Engineer: The target is a transcriptional regulator from Pseudomonas: MNGDDSPIEFRDREHISLFLSGSLEGGSIDDAAEAFGVVIRAYGVDKMARESRLSVEHLARSFGDRGDPDLSTVLAVMKVLDILLTTRVKDEREDD

The starting nanobody, numbered sequentially along its chain, is: EVQLVESGGGLVQAGGSLRLSCVASGITSNFNWAAWYRQPPGNERDWVATIYGELTFYADSVKGRFTVSRDNAKNTLYLQMNSLEPEDTATYYCWDRGNRIWGQGTLVTVSS

In silico complex, binder last:
Amino acid sequence: MNGDDSPIEFRDREHISLFLSGSLEGGSIDDAAEAFGVVIRAYGVDKMARESRLSVEHLARSFGDRGDPDLSTVLAVMKVLDILLTTRVKDEREDD
Amino acid sequence: EVQLVESGGGLVQAGGSLRLSCVASGITSNFNWAAWYRQPPGNERDWVATIYGELTFYADSVKGRFTVSRDNAKNTLYLQMNSLEPEDTATYYCWDRGNRIWGQGTLVTVSS
């Protein structure tokens, strides 16, 4: 019964972080929203809603088709996942 | 004409295995970001599994039993389904995020 409430293992969080980072690098809100939607479903939509203090409807609207999640919603989800949001300068290859 | 075609569905006894295939035609897809969904009779379409690069994600109901994979040389996405249960009965759809297209679905029926 309670196995679904277990914390995400570190390796699973690392995989989630790689997926979310990849979805964000393209600059497409559609890609980001879909990637977060997958992660939320893998985590458990009801569990995420409870732990983030967001409604199931808000999560579905934010991360569903044509979703446009605000930053506070994204940060609330990332806080539950225990994943940090950071920035980096985009690489420009110095040529040959 | 660009389309995805699923195959490999059928009738199987509980505890059995099936492998579904999804082949892109009319376009080359590497299935770098792709997924399987299923729609049980009379219900909404549910997420089953996603593949992104070398990463895979699964719904709790299929973890440990289903494996998503791809073969880029064959332009094909796979879903290996083991230890099938009657609750797995559904039409299975592939979703190619890269080209934003759905397949037409393949029916899987798991009998007791």
């Amino acid at each position: 019964m309670n196995g679904d409430d277990s914390p995400i293992e570190f390796r699973d969080r690392e995989h989630i972080s790689l997926f979310l980072s990849g979805s964000l690098e393209g600059g497409s809100i559609d890609d980001a929203a879909e990637a977060f939607g997958v992660v939320i479903r893998a985590y458990g939509v009801d569990k995420m809603a409870r732990e983030s203090r967001l409604s199931v409807e808000h999560l579905a609207r934010s991360f569903g088709d044509r979703g446009d999640p605000d930053l506070s919603t994204v940060l609330a989800v990332m806080k539950v996942l225990d994943i940090l949001l950071t920035t980096r300068v985009k690489d420009e290859r110095e040529d040959d | 004409e660009v389309q995805l075609v699923e195959s490999g569905g059928g009738l199987v006894q509980a505890g059995g295995s099936l492998r579904l295939s999804c082949v892109a035609s009319g376009i080359t897809s590497n299935f770098n970001w792709a997924a399987w969904y299923r729609q049980p009779p009379g219900n909404e379409r549910d997420w089953v599994a996603t593949i992104y690069g070398e990463l895979t994600f699964y719904a709790d109901s299929v973890k440990g039993r289903f494996t998503v994979s791809r073969d880029n040389a064959k332009n094909t996405l796979y879903l290996q389904m083991n230890s099938l249960e009657p609750e797995d009965t559904a039409t299975y759809y592939c979703w190619d995020r890269g080209n934003r297209i759905w397949g037409q679905g393949t029916l899987v029926t798991v009998s007791s």

Analyst: Every structure and effect on binding here is a computed prediction, presumably a reasonable guess, but not a measurement.

Engineer: The first round gives the binder isoleucine in place of Thr28 in CDR1 and phenylalanine in place of Tyr58 in CDR2. What happens?

Analyst: Predicted affinity rises, and this becomes the incumbent, the design to build on and beat. Position 28 has no lasting target contact and position 58 only grazes the target's Ala42, before and after. Elsewhere, binder Lys63 gains a hydrogen bond to Ala42's backbone, while binder Trp95 loses one to target Glu34. These contacts don't clearly explain the gain.

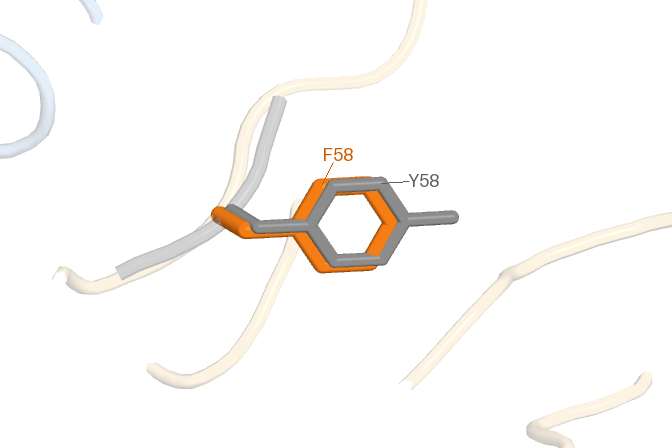
Phenylalanine in place of Tyr58, old side chain gray and new orange, with no target residue (blue in other close-ups) near enough to draw. Only one of the repeated predictions is pictured each time, with dashes for its possible hydrogen bonds; the text follows the consensus of the predictions, so the two can differ.

Engineer: What about tyrosine in place of Thr50, in CDR2?

Analyst: It ranks far lower. Threonine rests against the target's Val38, whereas tyrosine leaves the binder without a reliable placement. The ring probably needs more room than this spot offers.

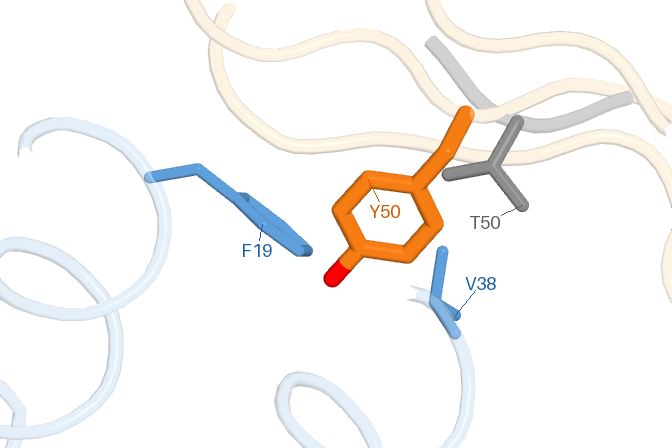
Tyrosine in place of Thr50, with target Phe19 and Val38.

Engineer: And glutamate in place of Tyr52 in CDR2, with tyrosine in place of Arg97 in CDR3?

Analyst: Predicted affinity falls. In the incumbent, Tyr52 lies against target Phe19 and Gly22, while Arg97 engages an acidic patch, forming a salt bridge with Asp31, hydrogen-bonding to Asp30's backbone and touching Glu34. The variant docks differently: Glu52 meets target Val38 and pairs with Arg41, and Tyr97 touches target His15. Neither swap can be blamed alone.

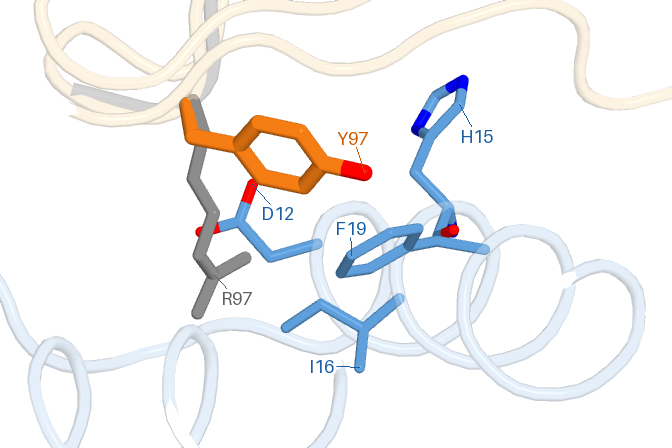
Tyrosine in place of Arg97, the old binder overlaid on the new pose, with target His15, Ile16 and Phe19.

Engineer: How does tryptophan in place of Thr50 fare alongside leucine in place of Tyr52?

Analyst: The pair is predicted to be strongly deleterious. The original residues cover target Val38, Phe19 and Gly22, but their replacements yield no trustworthy complex. Crowding at position 50 is plausible, though this round doesn't isolate it.

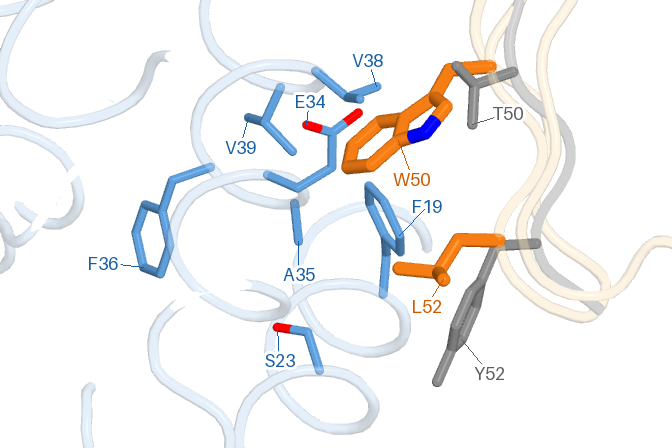
Tryptophan in place of Thr50 and leucine in place of Tyr52, overlaid on the earlier pose, with target Phe19, Ser23 and Val38.

Engineer: What does arginine in place of Leu55, in CDR2, do?

Analyst: Predicted affinity falls sharply. Leucine nestles against target His15, Leu18 and Phe19; with arginine, the docking is uncertain. A long, charged side chain likely suits this largely nonpolar patch poorly.

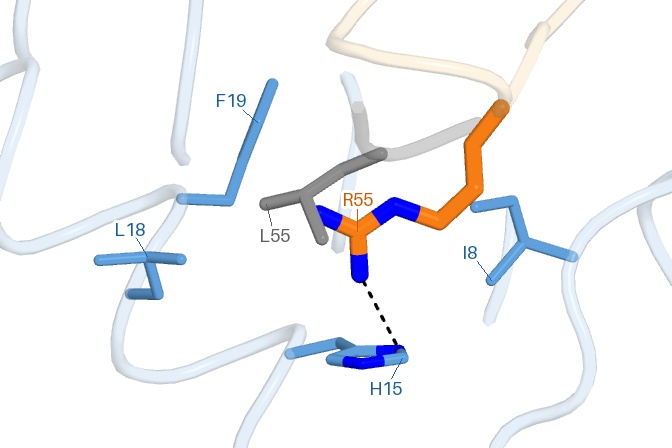
Arginine in place of Leu55, with target His15, Leu18 and Phe19.

Engineer: And isoleucine in place of Leu55?

Analyst: That ranks higher and joins the incumbent. Isoleucine keeps target His15 and Leu18 but gives up Phe19, and binder Trp95 regains its hydrogen bond to target Glu34. Staying hydrophobic with different branching may let the binder settle better.

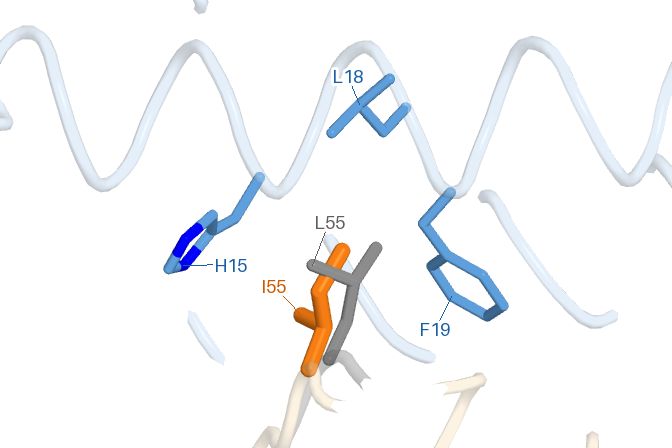
Isoleucine in place of Leu55, with target His15, Leu18 and Phe19.

Engineer: What comes of leucine in place of Tyr52 plus tryptophan in place of Phe57, also in CDR2?

Analyst: Predicted affinity is lower. The incumbent's Tyr52 touches target Phe19, and its Phe57 spans a hydrophobic surface of Ile16, Phe19, Val38 and Ala42. The variant sits differently, with Leu52 on target Phe19 and Ser23, and Trp57 on target Ile8 and Phe19, hydrogen-bonded to Ser6's backbone. Perhaps the larger ring cannot fit the original site.

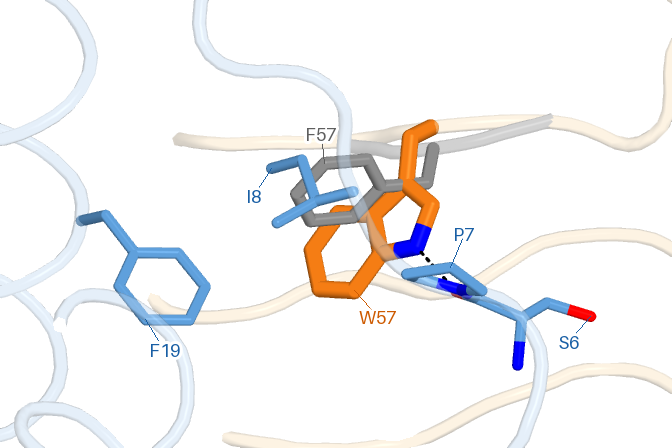
Tryptophan in place of Phe57, the old binder overlaid on the new pose, with target Ser6, Ile8 and Phe19.

Engineer: How about isoleucine in place of Phe57 and histidine in place of Arg97?

Analyst: Together they rank lower. Ile57 keeps target Phe19 and Val38 but misses Ile16 and Ala42. His97 hydrogen-bonds to target Asp31 and Glu34, where arginine makes salt bridges. The binder's Thr50 and Lys63 also lose their contacts. Thinner packing and lost charge pairing could both contribute.

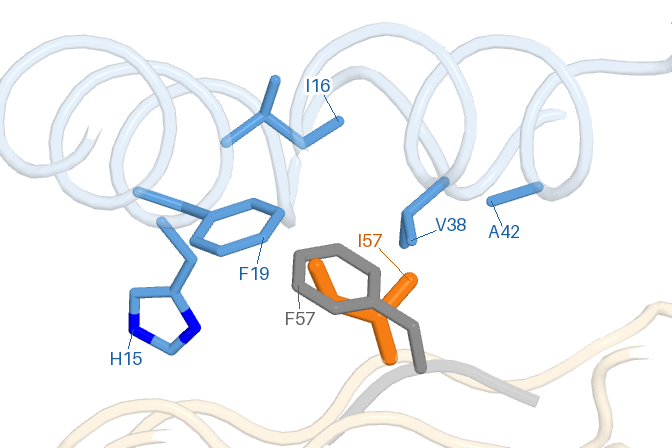
Isoleucine in place of Phe57, with target Ile16, Phe19, Val38 and Ala42.

Engineer: What about arginine in place of Tyr52?

Analyst: Predicted affinity is much lower. Arginine keeps target Phe19 and adds a hydrogen bond to Ser23, and nearby CDR2 residues gain contacts too. However, binder Trp33 loses target Phe19 and Ser23, and binder Trp47 loses Val38. The additions apparently can't replace that aromatic packing.

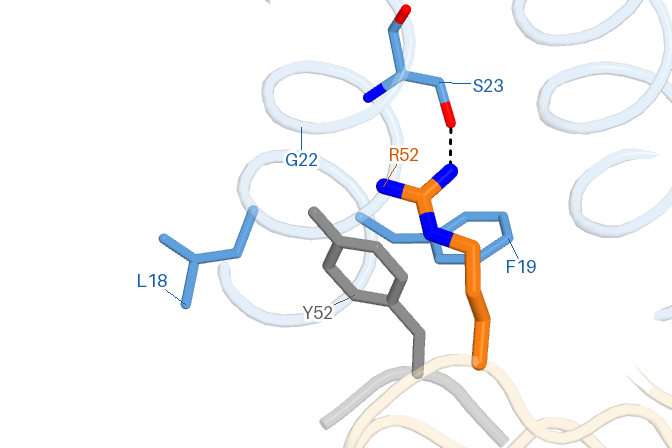
Arginine in place of Tyr52, with target Phe19 and Ser23.

Engineer: And phenylalanine in place of Thr50?

Analyst: It ranks far lower. Threonine's contact with target Val38 gives way to no dependable arrangement. Since phenylalanine lacks tyrosine's hydroxyl, bulk looks like their shared problem.

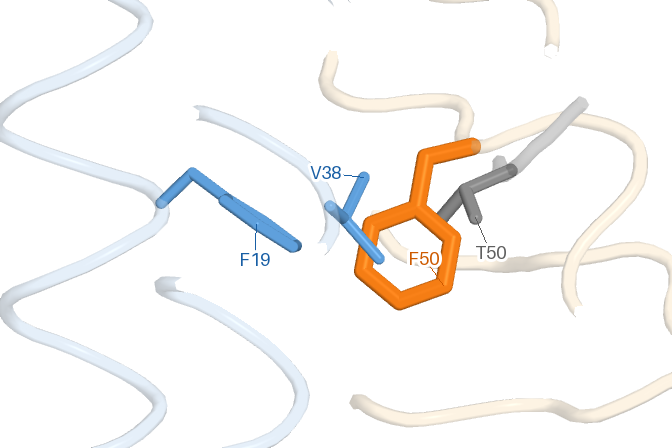
Phenylalanine in place of Thr50, with target Phe19 and Val38.

Engineer: This round has tryptophan in place of Tyr52 and, in CDR3, tyrosine in place of Trp95. How does it compare?

Analyst: Predicted affinity rises, and both swaps enter the incumbent. Trp52 reaches target Leu18 and Gly22 as well as Phe19, and binder Phe57 adds target Val39. Tyr95 has no stable contact, so the hydrogen bond to target Glu34 goes. Binder Arg97 also loses its salt bridge to Glu34, and binder Trp33 its contact with Ser23. Broader nonpolar packing may outweigh those losses, but the swaps' effects can't be separated.

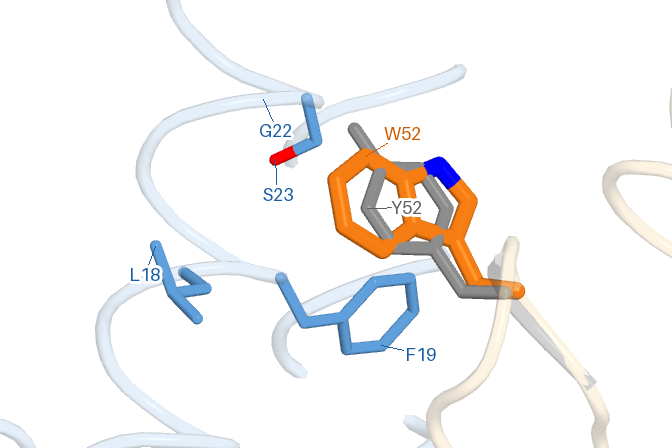
Tryptophan in place of Tyr52, with target Leu18, Phe19 and Gly22.

Engineer: What of serine in place of Thr50, with threonine in place of Arg100 in CDR3?

Analyst: They are predicted to be highly deleterious. The incumbent's Thr50 touches target Val38 and its Arg100 forms a salt bridge with Asp31; the variant cannot be placed with confidence. Losing Thr50's methyl group, Arg100's charge or both could be responsible.

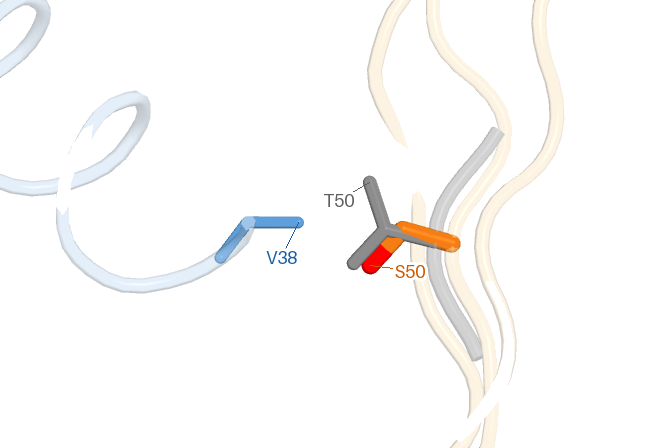
Serine in place of Thr50, overlaid on the earlier pose, with target Val38.

Engineer: And leucine in place of Phe57?

Analyst: Predicted affinity falls steeply. Phenylalanine reaches target Ile16, Phe19, Val38, Val39 and Ala42, while leucine retains only Phe19. Binder Lys63 also loses its hydrogen bond to Ala42. Hydrophobicity seems insufficient without the ring's reach.

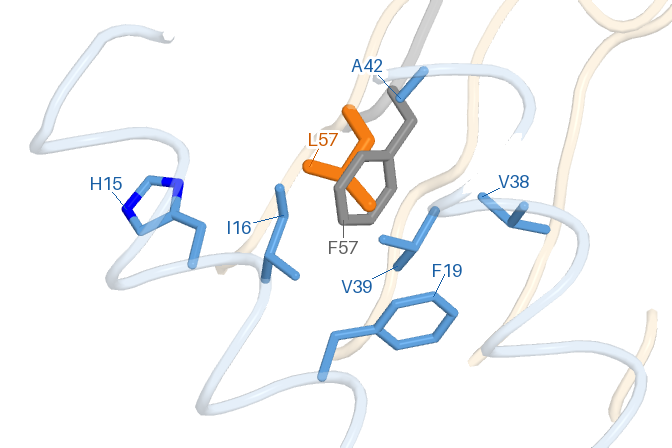
Leucine in place of Phe57, with target Ile16, Phe19, Val38, Val39 and Ala42.

Engineer: What does tyrosine in place of Phe57 do?

Analyst: It ranks much lower, and no convincing complex emerges. The added hydroxyl may be costly to fit or bury against the nonpolar surface that phenylalanine covers.

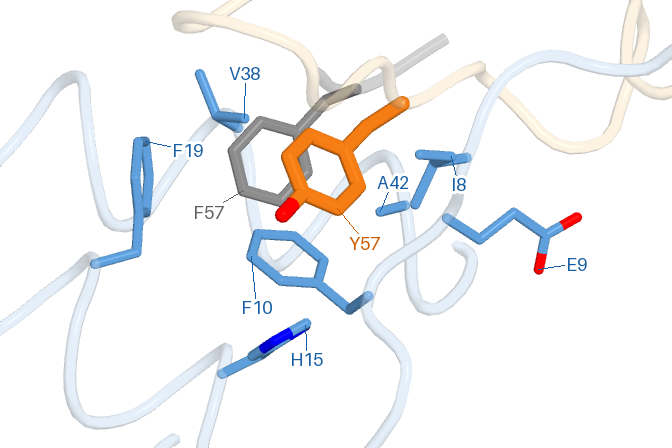
Tyrosine in place of Phe57, with target Phe19, Val38 and Ala42.

Engineer: How about threonine in place of Phe57 with proline in place of Arg97?

Analyst: Predicted affinity is far lower, with the binder's position unresolved. The swaps remove both the ring on the hydrophobic surface and the charge facing target Asp31, and proline may also distort the loop.

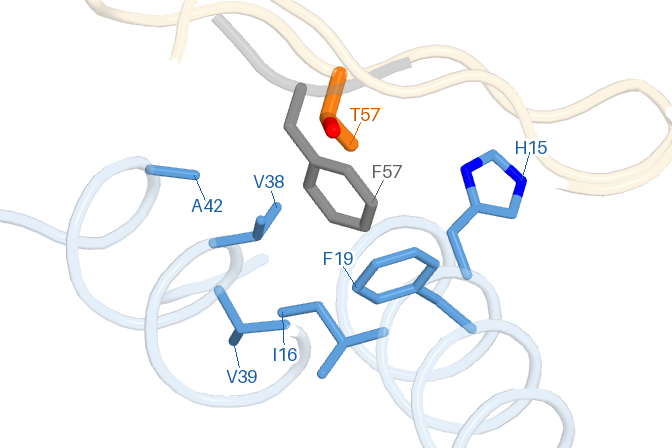
Threonine in place of Phe57, with target Ile16, Phe19 and Val38.

Engineer: And isoleucine in place of Phe57 with tyrosine in place of Arg97?

Analyst: That design ranks far lower. The binder docks another way, with Ile57 on target Val56 and Ala60 and Tyr97 on target Arg61. Both positions leave their former partners, suggesting that the pair cannot hold the original site.

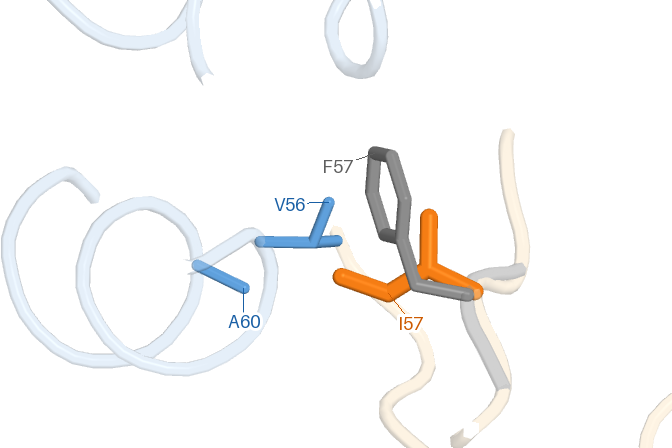
Isoleucine in place of Phe57, the old binder overlaid on the new pose, with target Val56 and Ala60.

Engineer: Which design comes out on top?

Analyst: The incumbent carrying Ile28, Trp52, Ile55, Phe58 and Tyr95. It ranks far higher than the start, with a confidently predicted interface: EVQLVESGGGLVQAGGSLRLSCVASGIISNFNWAAWYRQPPGNERDWVATIWGEITFFADSVKGRFTVSRDNAKNTLYLQMNSLEPEDTATYYCYDRGNRIWGQGTLVTVSS

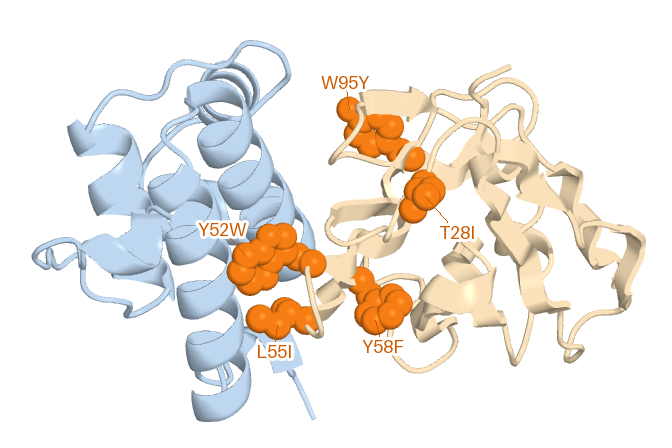
The whole final complex, target pale blue and binder pale orange, with side chains that differ from the start as orange spheres.

Engineer: So what does this target want from a binder?

Analyst: The predictions favor closely fitted nonpolar side chains on the target's helices around Phe19 and Val38. On the binder, that means phenylalanine at 57, compact threonine at 50, isoleucine at 55 and a broad aromatic at 52, supported by Trp33 and framework Trp47. Positively charged Arg97 and Arg100 pair with target Asp31, though no round changes either alone, and framework Lys63 hydrogen-bonds to target Ala42's backbone.

They disfavor rings at 50, arginine at 52 or 55, and every replacement tried for Phe57, even ones as similar as leucine and tyrosine.